The target is a peptidoglycan binding-like domain-containing protein from Gammaproteobacteria.

Target sequence: MVSWPREDLPLSRSERIELQTLLSARQYDAGAPDGIIGANTRKAIRSAQQSFGWPADGYPTHELLENLRKPVGQ

Starting nanobody, numbered sequentially along the chain: QVQLVESGGGLVQAGGSLRLSCAASGFTFPPLLMYWYRQAPGKEREWVAAIIGIINETEYADSVKGRFTISRDNAKNTVYLQMNSLKPEDTAVYYCYVLTRREYWGQGTQVTVSA

Predicted structure:
Amino acid sequence: MVSWPREDLPLSRSERIELQTLLSARQYDAGAPDGIIGANTRKAIRSAQQSFGWPADGYPTHELLENLRKPVGQ
Amino acid sequence: QVQLVESGGGLVQAGGSLRLSCAASGFTFPPLLMYWYRQAPGKEREWVAAIIGIINETEYADSVKGRFTISRDNAKNTVYLQMNSLKPEDTAVYYCYVLTRREYWGQGTQVTVSA
């Protein structure tokens, strides 16, 4: 059984930059897309998680990134 | 105003290579995020590769890692997908996608990989 919360591999620098860019494109204020997961990025993550109906824990997971990659109209 | 035009698709034998192009117009600066997607017959559209940020950070779906390379020529406002070691399961319509404040899609280019 996979543990809860799931242990994910850390996002790479490029994935963190992508996450911040996607959050900002969706009108969450994620701060600069510099790959640094600071307070602004974590707040934006929580807001996105809330909009998905997910636990809003602020963690920058691969699952979050994959969901944000989906086209907005999908 | 914004227009994305894919080209470079075609029929290729397994093991072969193709280079797709996505010419973008209507942008004043290369977008911070461009993806390639693909859609095989009867399947949902799937993400293939991303080029991100000012210094061209790249990311790939696991199924194409090591075989495909995304790149960008800012002088030509063009994004490329170099596809090597092609397999029949790579057969799909390939779309470029640009995310700014809005989503923009190209019309798609067909890639068919024969056994």

All structures and binding outcomes here are computed, and none has been checked by experiment.

The binder's E59, in CDR2, hydrogen-bonds to target S14 and lies near the like-charged E15, while its L99, in CDR3, rests against target A25. Is E59K/L99T predicted to help or harm the complex?

Prediction: Harm it. No reliable pose emerges. Lysine ought to complement E15, but the two substitutions cannot be judged separately. The starting design remains the parent.

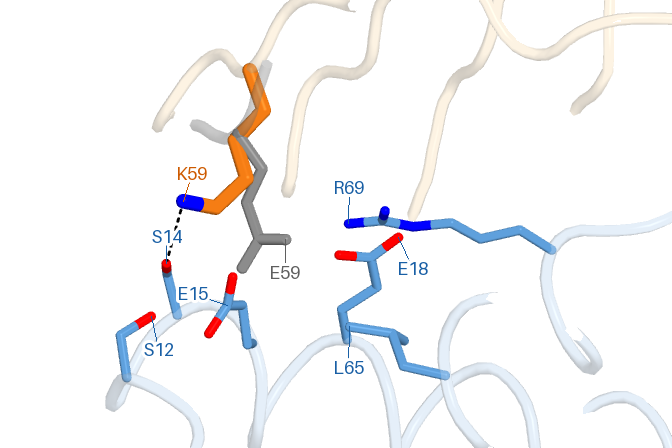
E59K near target S14 and E15, with the old side chain gray, the new one orange and target residues blue. Throughout, dashed lines are the polar contacts of just the one model drawn; only those that persist from model to model count as bonds in the text.

The binder's M34, in CDR1, has no lasting contact with the target. Would M34I be preferred over the parent?

Prediction: Yes, it is expected to bind better, and M34I is kept. I34 makes no lasting contact either, and binder E103 stops touching target V72. The contacts do not explain the gain.

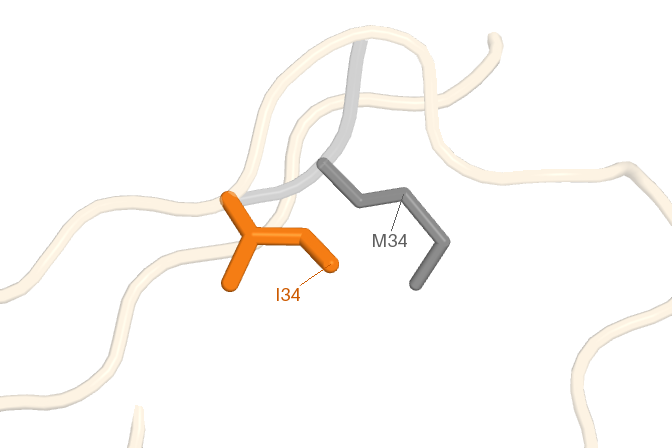
M34I, with no target residue near enough to draw.

The binder's I55, in CDR2, lies against target S14 and I17, and its L99 against A25. True or false: I55Y/L99I changes predicted binding very little.

Prediction: False; it deteriorates, and the parent stays. I99 still meets A25, but Y55 only grazes target R13. Binder I52 gains contact with I17 and binder E57 a salt bridge to R13, while binder L32 and I54 lose target T21 and P33. The tyrosine may unsettle CDR2, though neither substitution is isolated.

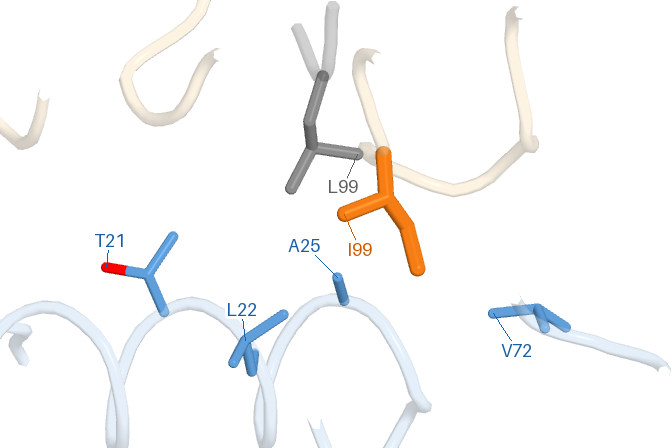
L99I near target T21, L22 and A25.

In the binder's CDR2, A50 just brushes target E18, and I54 leans on target P33. After A50H/I54F, does predicted binding go down?

Prediction: Yes, sharply, so both are discarded. The variant has no dependable pose. Each substitution brings in a ring, and either could crowd the interface.

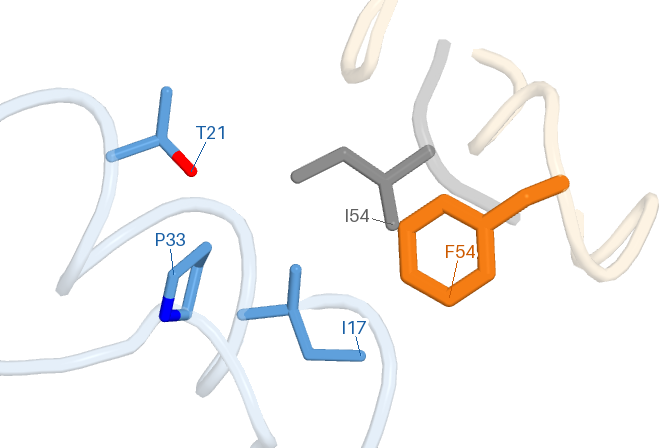
I54F near target I17, T21 and P33.

The binder's N56, in CDR2, makes no consistent target contact. What does N56D do to the modelled strength of the complex?

Prediction: It strengthens it, and N56D joins the parent. D56 also has no consistent partner, so any effect of the added charge is presumably indirect.

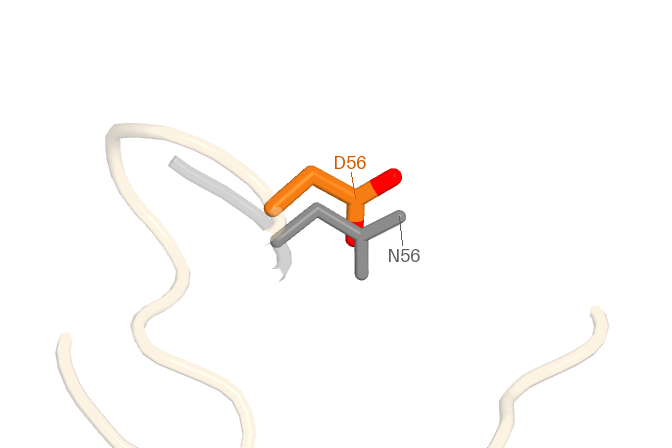
N56D, with no target residue within drawing range.

The binder's I52, in CDR2, sits against E18 on a target helix. Is I52K expected to be helpful or harmful?

Prediction: Very harmful, and it is dropped. No credible pose is found. Although lysine could in principle pair with glutamate, this spot may need a compact nonpolar side chain against the carbon stem of E18.

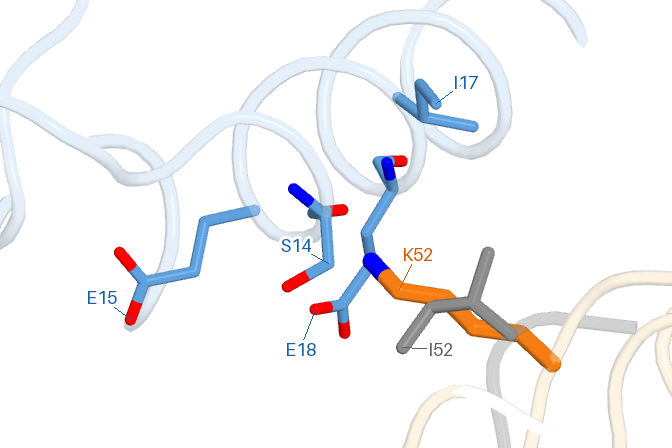
I52K laid onto the parent's pose, near target S14, E15, I17 and E18.

With binder I52 still against target E18 and binder I54 against P33, would I52E/I54F be favored over the parent?

Prediction: No, the parent is expected to bind far better and is retained. The variant finds no convincing placement. E52 could repel E18, but I54F shares this step and may contribute.

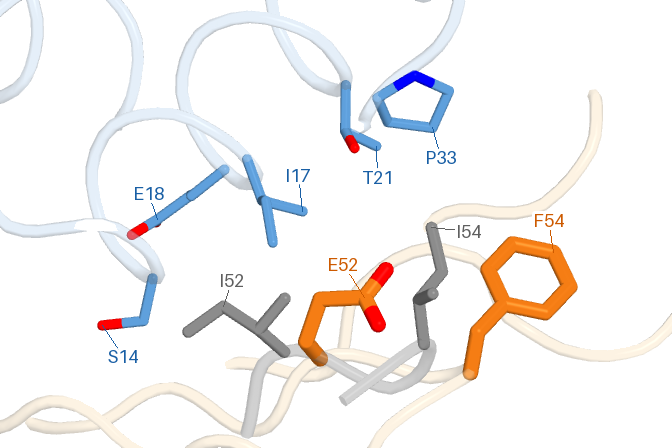
I52E/I54F near target S14, I17, E18, T21 and P33.

The binder's T58, in CDR2, has no regular contact with the target. True or false: T58S leaves predicted binding nearly unchanged.

Prediction: True, and the parent keeps T58. S58 likewise has no regular contact. The hydroxyl survives, and the lost methyl group apparently matters little.

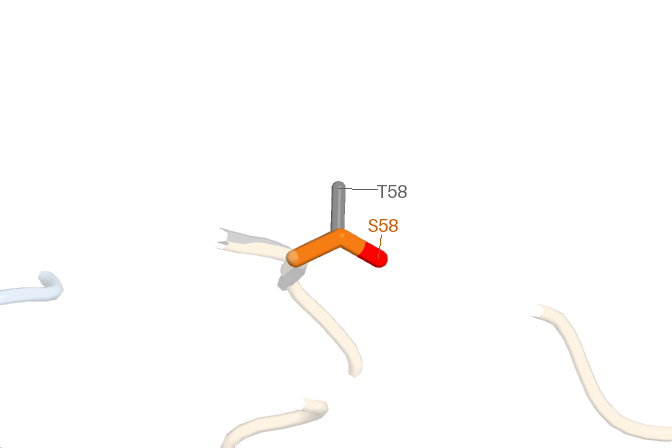
T58S, with no target residue close enough to show.

The binder's I54 rests on P33, in a target loop. Does I54K lower predicted binding?

Prediction: Yes, by a wide margin, so I54 stays. K54 makes no lasting target contact. A flexible, charged side chain is probably a poor replacement for isoleucine against the nonpolar proline ring.

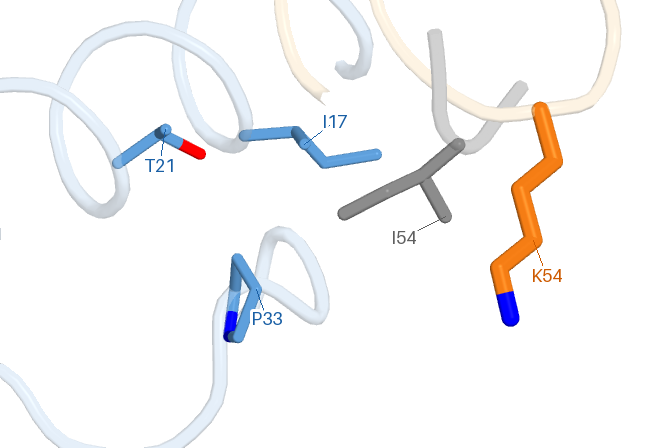
I54K near target I17, T21 and P33.

The binder's G53, in CDR2, makes no steady contact with the target. How does G53A affect the computed strength of the complex?

Prediction: It strengthens it, and G53A is carried forward. A53 has no steady contact itself, but binder L33 now touches target E18. Alanine restricts the backbone more than glycine does and may steady the loop.

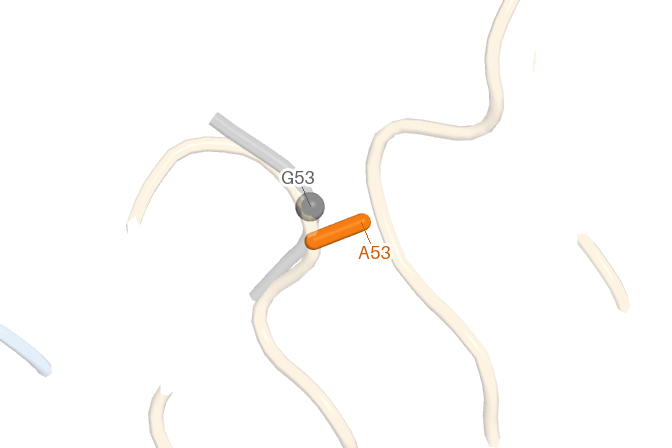
G53A, with no target residue in drawing range.

The binder's Y35, in CDR1, hydrogen-bonds to target E18 and nestles against E18, L22 and R69. Its I55 touches target S14 and I17. Is Y35G/I55R predicted to harm or help?

Prediction: It harms the complex greatly and is set aside. No trustworthy pose remains. Glycine removes the whole tyrosine side chain, a plausible cause, though R55 might also clash in charge with target R13.

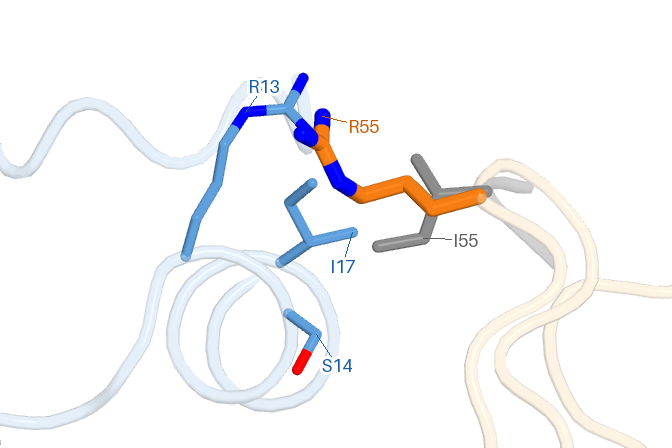
I55R laid onto the parent's pose, near target R13, S14 and I17.

The binder's I54 again starts against target P33. Would I54Y be preferred to the parent for engaging the target?

Prediction: No, the parent is expected to bind better and stays. Y54 touches target I17, T21 and P33, and hydrogen-bonds to T21 and the backbone of I17. These added contacts do not explain the decline; perhaps fitting the ring carries a cost of its own.

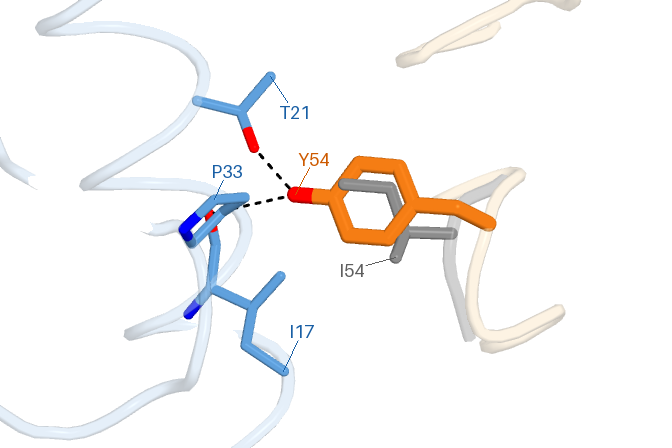
I54Y near target I17, T21 and P33.

The binder's I52 now lies against target S14 and E18, and its I55 against S14 and I17. True or false: I52Q/I55W makes little difference to modelled binding.

Prediction: False; it deteriorates severely, and neither is kept. There is no reliable pose. The polarity of glutamine, the bulk of tryptophan or both may disturb the fit along the helix.

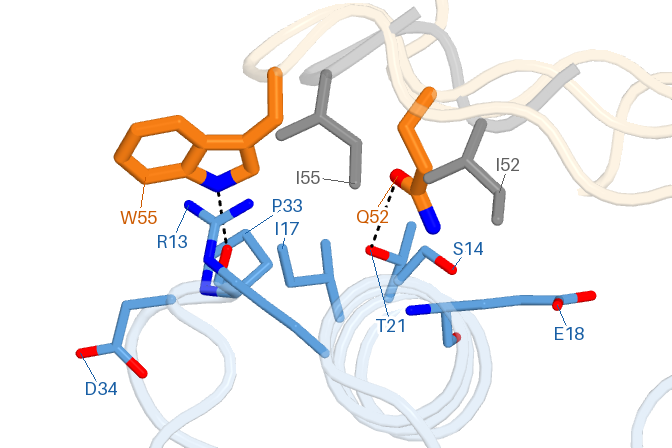
I52Q/I55W near target S14, I17 and E18.

The binder's Y35 offers its hydroxyl to target E18 and also touches L22 and R69. After Y35R, does predicted binding fall?

Prediction: Yes, steeply, so Y35 stays. The variant cannot be placed with confidence. Arginine might pair with E18, but it lacks the aromatic ring and would bring positive charge near R69.

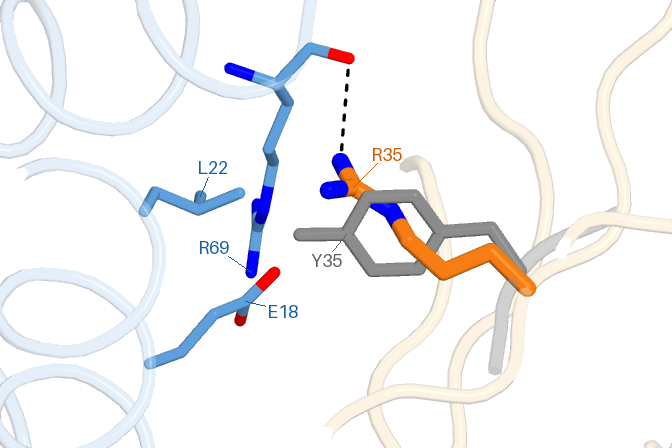
Y35R near target E18, L22 and R69.

The binder's I55 touches target S14 and I17, while its E59 hydrogen-bonds to S14 and presses against the like-charged E15. What does I55V/E59R do to the predicted strength of the complex?

Prediction: It strengthens it, and both enter the parent. V55 retains only S14. R59 hydrogen-bonds to target S12 and S14 and forms a salt bridge with E15, and binder E57 gains a hydrogen bond to S14. Turning repulsion into attraction is a likely reason, although neither substitution is tested alone. The earlier loss with E59K/L99T could reflect L99T, or lysine's shorter reach and more limited hydrogen bonding.

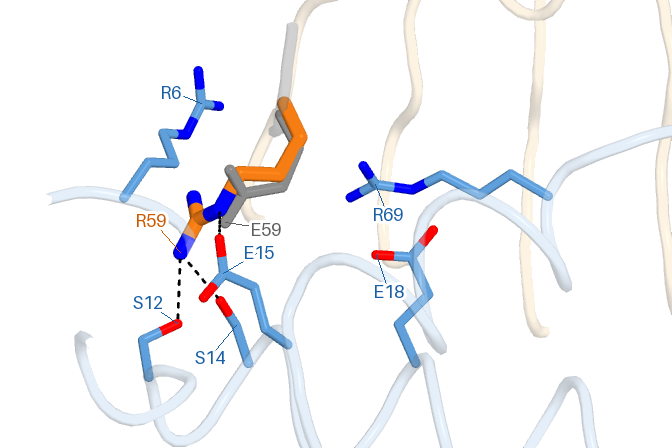
E59R near target S12, S14 and E15.

The binder's Y35 still hydrogen-bonds to target E18 and lies against L22 and R69. Is Y35V expected to help or harm the complex?

Prediction: Harm it badly, and the parent is unchanged. No dependable pose appears. Valine is nonpolar but short and has no hydroxyl, suggesting that this site needs both the ring and the hydrogen bond.

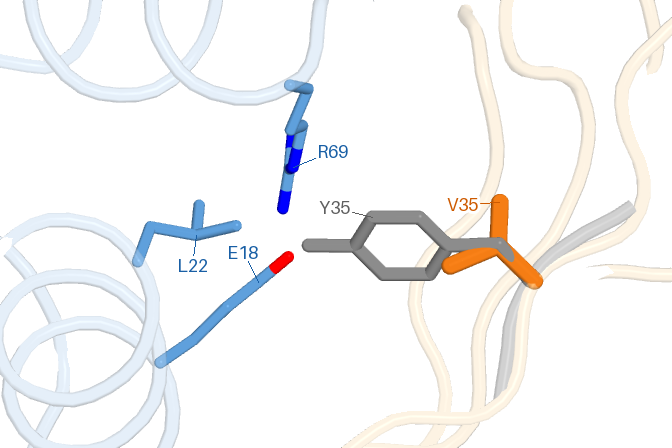
Y35V laid onto the parent's pose, near target E18, L22 and R69.

The binder's R59 forms a salt bridge with target E15 and hydrogen bonds with S12 and S14. Would R59W be preferred over the parent?

Prediction: No, the parent is expected to bind far better, and R59 stays. The variant has no convincing pose. A bulky, uncharged ring cannot form the salt bridge and probably fits this polar patch poorly.

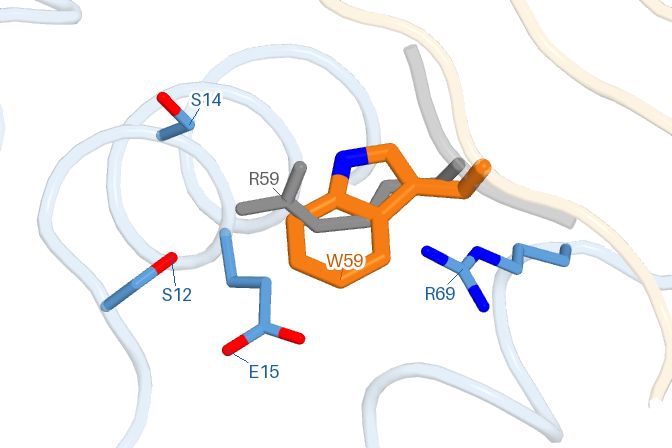
R59W near target S12, S14 and E15.

The best design overall carries M34I/G53A/I55V/N56D/E59R. It has a confidently modelled interface and is predicted to bind far better than the start.

Final sequence: QVQLVESGGGLVQAGGSLRLSCAASGFTFPPLLIYWYRQAPGKEREWVAAIIAIVDETRYADSVKGRFTISRDNAKNTVYLQMNSLKPEDTAVYYCYVLTRREYWGQGTQVTVSA

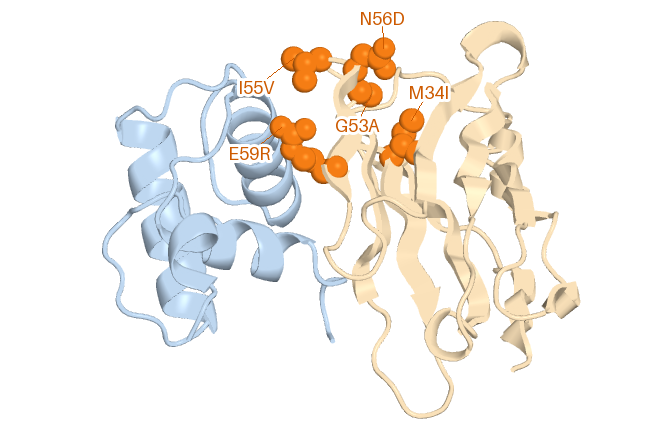
The final complex, with the target pale blue, the binder pale orange and side chains that differ from the start as orange spheres.

Against this target, the predictions favor a binder that covers the helix running through S14, I17, E18, T21 and L22. Tyrosine suits binder position 35, bonding to E18 and reaching L22 and R69. Isoleucine suits position 52, against S14 and E18, and position 54, against I17 and P33. At the start of the helix, the favored pairing is valine at 55 with arginine at 59, which complements E15 and bonds to S12 and S14.

Binder L32, L33 and L99 add nonpolar contact with target T21, L22 and A25. In the framework, binder Y37, R45, W47 and W105 meet target R69 or P71, and binder D62 pairs with target R6. Of these supporting positions only 99 is varied, and never alone. Residues without direct contact matter too, since I34, A53 and D56 in the binder each improve predicted binding.

The predictions argue against replacing Y35, putting lysine at 52 or 54, tyrosine at 54 or tryptophan at 59. More tentatively, because the evidence comes from paired substitutions, they also disfavor other polar residues at 52 and large ones at 50, 54 and 55. Neither a nearby opposite charge nor extra contacts are enough to make a substitution favorable.